Engineer: The target is a histone deacetylase from Actinomycetes.

Target sequence: MQQVWYVAYGSNLALDRFRCYLAGGRPAGGARVYPGCRDPRDPERIVGVEIPGGLVFAGASTVWGGGSAFYNPAAPGRVAARAYLVTPDQLGDVAAQEMRREPGGEFARDLAALLPEVDAVHAMGPGRYETVARLGEQDGVPMFTVTHGTIADLEPRAPTLPYLRWIAAGLTEAHGWTAHRVAEYLHSAPGVSDAWTVDELLTLDRDAGGR

Starting minibinder: EDFNASPGDWHVLYIEHNGKLYTYRWYLTSSGTYYFKLENDGNTLRKEVESDTFDDDIVDDVLEELLNQL

Analyst: Every structure and every gain, loss or tie here is computed rather than measured.

Engineer: What does Asp60Glu do in the binder's helix?

Analyst: The modelled interface holds about level, so the starting design remains the incumbent. Aspartate rests against the target's Ser61, Val63 and Trp64, whereas the longer glutamate only grazes Ser61. Keeping the negative charge may be what makes this tolerable.

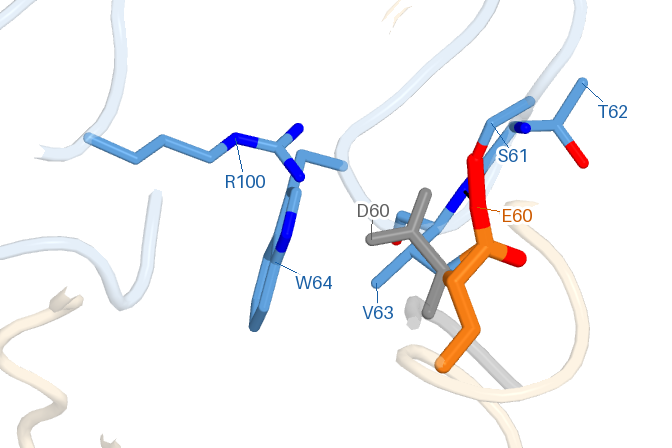
Asp60Glu, with the old side chain gray, the new one orange, and target Ser61, Thr62, Val63, Trp64 and Arg100 blue. Only one of the repeated predictions is pictured each time, with dashes for its possible hydrogen bonds; the description keeps to bonds found in a majority of the models.

Engineer: And Ile15Val, in the first strand?

Analyst: The modelled interface deteriorates sharply. Isoleucine only brushes target Ala31 and Arg32, yet with one carbon fewer the binder cannot be placed reliably. Such light contacts don't explain the size of the loss.

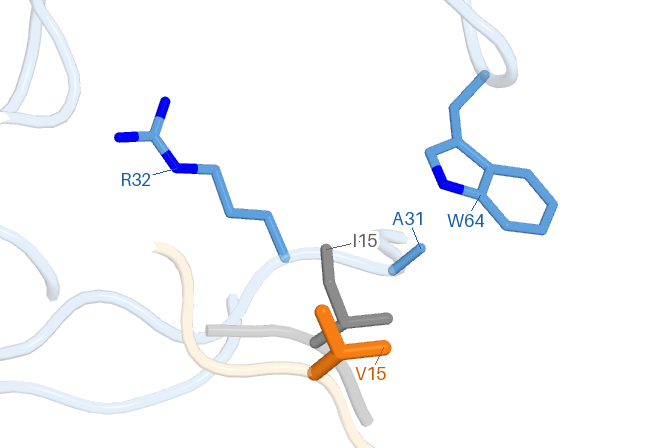
Ile15Val beside target Ala31, Arg32 and Trp64.

Engineer: How does Val12Tyr fare on that strand?

Analyst: It brings a deterioration. Valine shares a backbone hydrogen bond with target Arg100 and lies against Arg101 and Glu102. The tyrosine candidate has no dependable pose, perhaps because its ring fits poorly where the backbones meet.

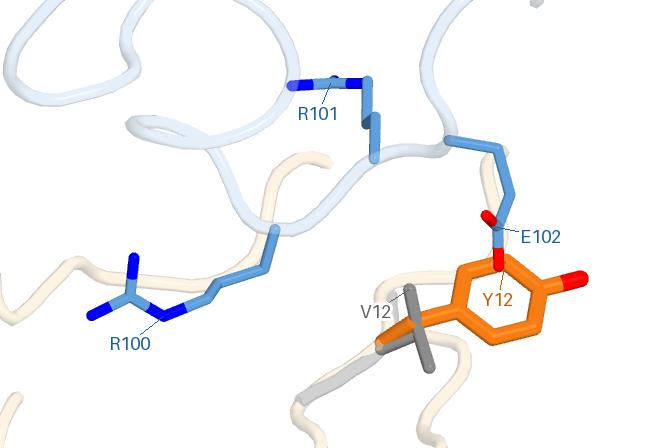
Val12Tyr with target Arg100, Arg101 and Glu102.

Engineer: What about Phe54Tyr, in the loop before the helix?

Analyst: The modelled interface improves, and this candidate becomes the incumbent. Phenylalanine has no lasting target contact, but tyrosine settles against target Pro126 and Gly127. Binder Asp56 also gains a hydrogen bond to the backbone of target Arg128. The added hydroxyl may favor a ring position that suits this target loop.

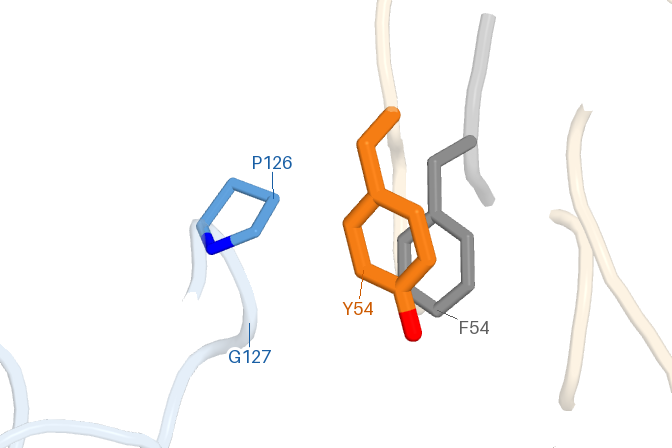
Phe54Tyr beside target Pro126 and Gly127.

Engineer: With Tyr54 in place, what follows from His11Gln in the first strand?

Analyst: The interface deteriorates in the model. Histidine touches target Arg100 and Arg101 and hydrogen-bonds to Arg101 and Glu130. Glutamine still meets Arg100 but bonds to the target's Met99 backbone instead, and the contacts gained with Tyr54 disappear. The ring probably presents its polar atoms in a way a flexible amide cannot copy.

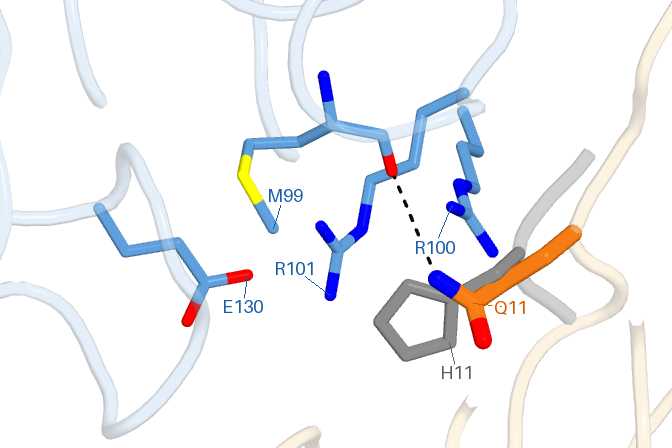
His11Gln among target Met99, Arg100, Arg101 and Glu130.

Engineer: What happens with Asp56Pro, early in the helix?

Analyst: This candidate's modelled interface deteriorates. Aspartate leans on target Arg128 and hydrogen-bonds to its backbone, while proline makes no persistent contact. Losing an acidic, hydrogen-bonding group beside an arginine is a plausible cause.

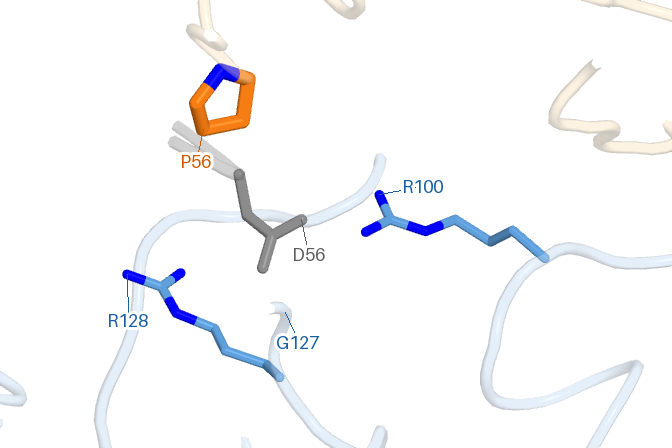
Asp56Pro near target Arg100, Gly127 and Arg128.

Engineer: And Asp56Leu at the same position?

Analyst: Here the deterioration is large. Leucine still touches target Arg128, but without the hydrogen bond, and the binder shifts. Binder Asp57 picks up target Ser61, while binder Tyr14 and Leu63 lose their packing with target Glu102 and Val63, respectively. Together, the two substitutions suggest that nonpolar contact cannot replace aspartate's chemistry.

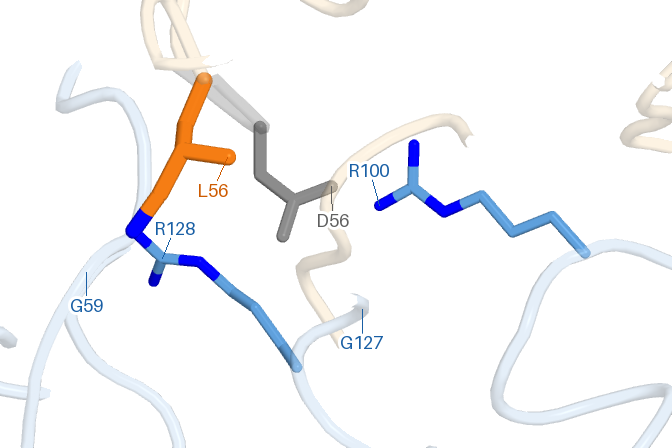
Asp56Leu with target Gly59, Arg100, Gly127 and Arg128.

Engineer: Back in the first strand, what does Leu13Glu give?

Analyst: The modelled interface deteriorates. Leucine sits against target Arg32, Trp64 and Arg100. Glutamate forms salt bridges with both arginines but gives up Trp64. Elsewhere, binder Val59 reaches target Arg100, and binder Tyr14 stops packing against target Glu102. The new charge pairs apparently don't repay the lost hydrophobic contact and the cost of stripping water from a carboxylate.

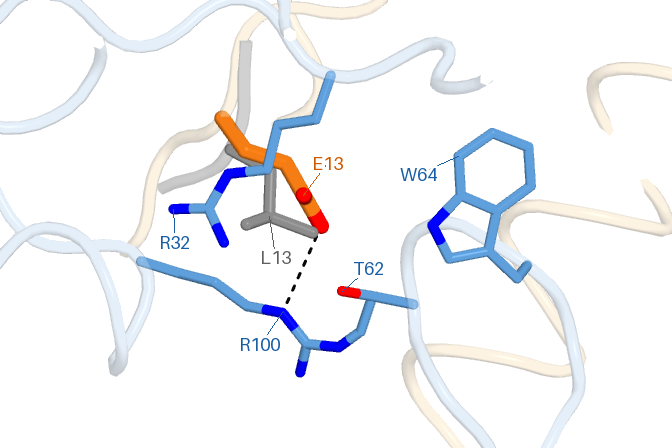
Leu13Glu among target Arg32, Thr62, Trp64 and Arg100.

Engineer: How about His11Asp, two residues earlier?

Analyst: Against the incumbent, the modelled interface deteriorates. Aspartate makes a salt bridge to target Arg101, but histidine's packing and its bond to target Glu130 are gone. Binder Tyr54 also leaves the target loop, and Tyr14 loses its packing against target Glu102. Like glutamine, aspartate seems to do only part of histidine's job.

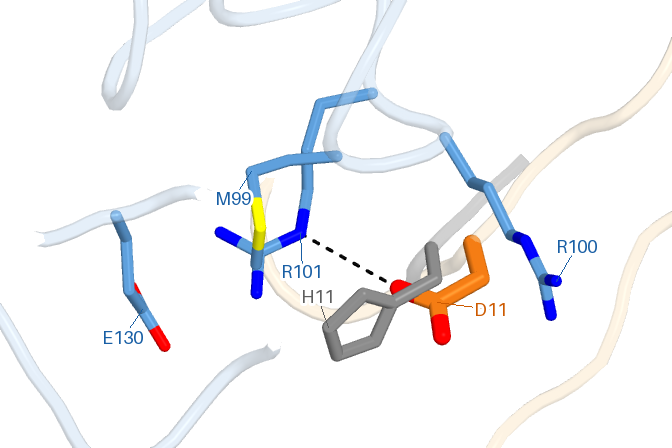
His11Asp with target Met99, Arg100, Arg101 and Glu130.

Engineer: And next door, Val12Asn?

Analyst: A severe deterioration follows. No reliable pose remains to compare with valine's hold on target Arg100 through Glu102. Since tyrosine also loses here, valine's compact, branched shape, which favors strands, may support the backbone pairing.

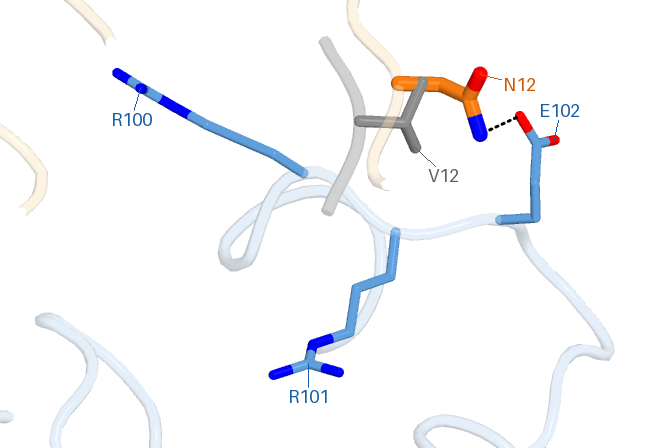
Val12Asn beside target Arg100, Arg101 and Glu102.

Engineer: What comes of Leu13Pro in that strand?

Analyst: The modelled interface deteriorates greatly. Leucine's contacts with target Arg32, Trp64 and Arg100 give way to an uncertain placement. Proline lacks a backbone NH and probably distorts the strand between binder Val12 and Tyr14, which both pair with the target's backbone.

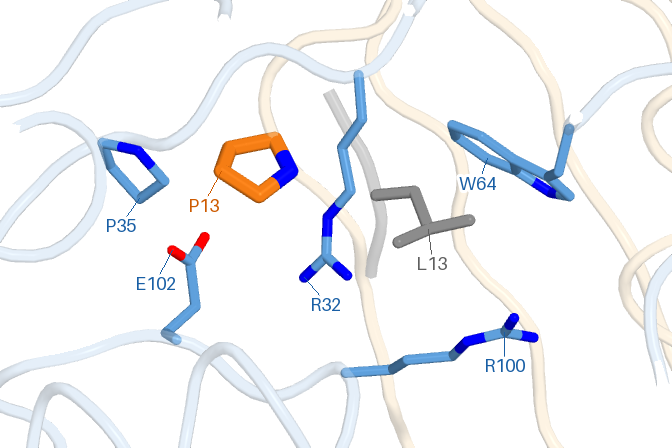
Leu13Pro laid onto the earlier design's pose, with target Arg32, Pro35, Trp64, Arg100 and Glu102.

Engineer: Returning to the helix, what about Asp60Ser?

Analyst: It makes the modelled interface deteriorate steeply. In the incumbent, aspartate touches target Ser61, hydrogen-bonds to Trp64 and forms a salt bridge with Arg100. Serine meets only target Val63, and binder Tyr14 and Tyr54 lose packing too. With glutamate tolerated in the starting design, charge looks like the important property.

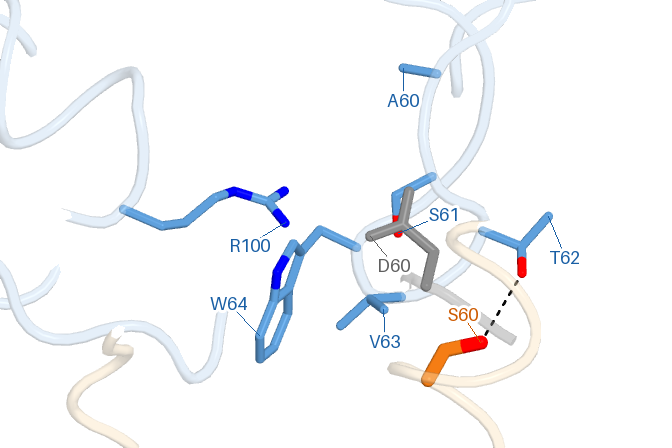
Asp60Ser beside target Ala60 through Trp64, and Arg100.

Engineer: How does Leu21Met do, in the second strand?

Analyst: The predicted deterioration is large. Both side chains contact target Val33, but binder Tyr54 comes away from target Pro126 and Gly127. Flexible methionine might seat the binder less firmly, though the local contacts offer no explanation.

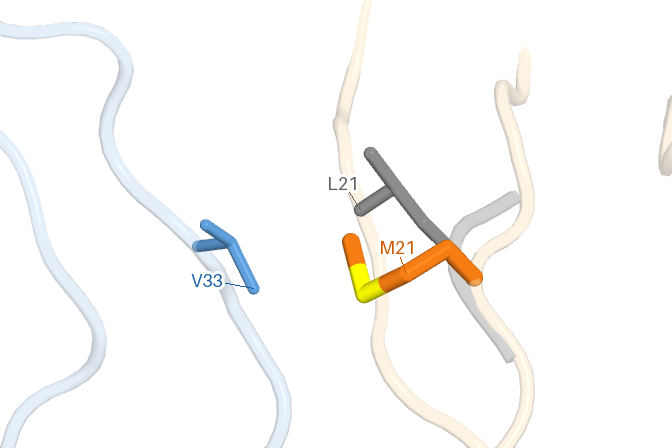
Leu21Met next to target Val33.

Engineer: And Glu64Lys, farther along the helix?

Analyst: The modelled interface deteriorates. Lysine keeps glutamate's contact with target Val63 but not its hydrogen bond to Thr62, and binder Tyr14 and Tyr54 again lose packing. The site may need a hydrogen-bond acceptor, which lysine's charged tip cannot be.

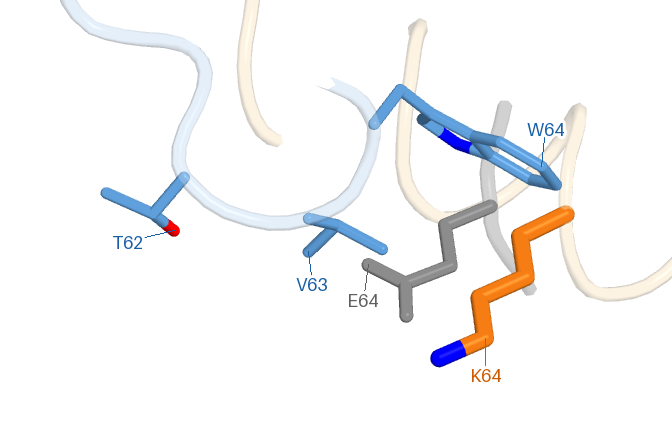
Glu64Lys with target Thr62, Val63 and Trp64.

Engineer: What does Trp26Gln do in the second strand?

Analyst: The result is a deterioration. Tryptophan lies against target Arg100, while glutamine finds no stable partner. The binder moves, its His11 lets go of target Arg101, and its Tyr14 loses packing with target Glu102. A broad aromatic face suits arginine and may steady this whole region.

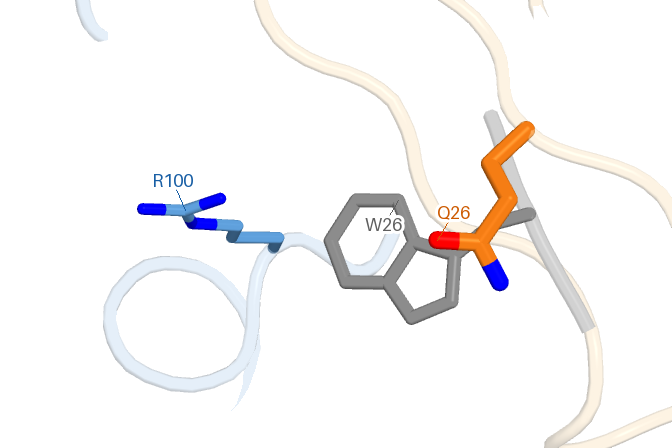
Trp26Gln beside target Arg100.

Engineer: And Leu28Tyr, on the same strand?

Analyst: The modelled interface improves greatly, making this the incumbent. Neither leucine nor tyrosine has a steady target contact, and a salt bridge from binder Arg25 to target Glu102 is lost. The contacts don't account for the gain, though an effect on the binder's own fold is possible.

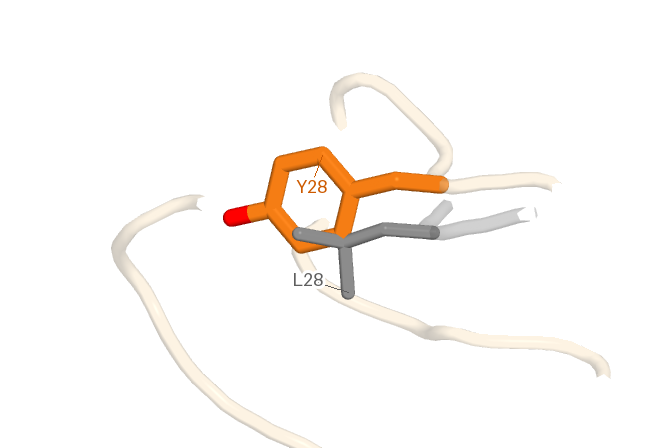
Leu28Tyr, with no target residue close enough to be drawn.

Engineer: Which design is best overall?

Analyst: The one carrying Phe54Tyr and Leu28Tyr, whose interface is confidently modelled and much improved over the start.

Its sequence: EDFNASPGDWHVLYIEHNGKLYTYRWYYTSSGTYYFKLENDGNTLRKEVESDTYDDDIVDDVLEELLNQL

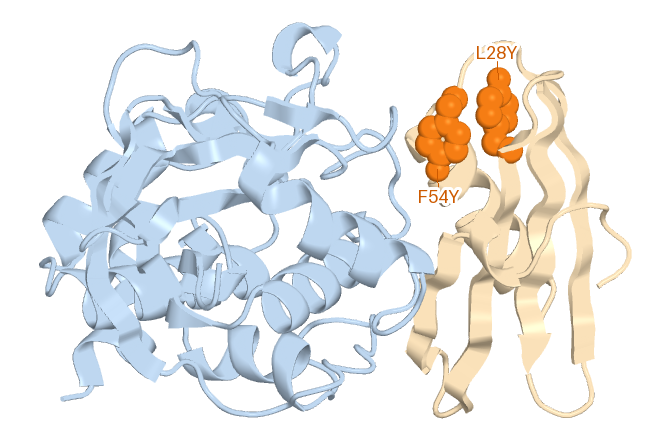
The final complex, with the target pale blue, the binder pale orange, and the Phe54Tyr and Leu28Tyr side chains as orange spheres.

Engineer: So what does this target want from a binder?

Analyst: The predictions favor a strand whose Val12, Tyr14 and Glu16 pair backbone to backbone with target Arg100, Val33 and Ala31, respectively. Along it, they prefer hydrogen-bonding histidine at 11, compact valine at 12, hydrophobic leucine at 13 and isoleucine at 15. On the second strand, they favor Leu21 against target Val33, aromatic Trp26 against target Arg100, and tyrosine at 28, away from direct contact.

They also favor binder Tyr54 against target Pro126 and Gly127, followed by an acidic helix. There, Asp56 and Asp60 pair with target Arg100 and Arg128, Glu64 bonds to target Thr62, and nonpolar Leu63 covers target Val63 and Trp64. The predictions argue against removing those acids, putting proline at 13, or trading a well-fitted ring or hydrophobic side chain for a salt bridge merely because an arginine is nearby.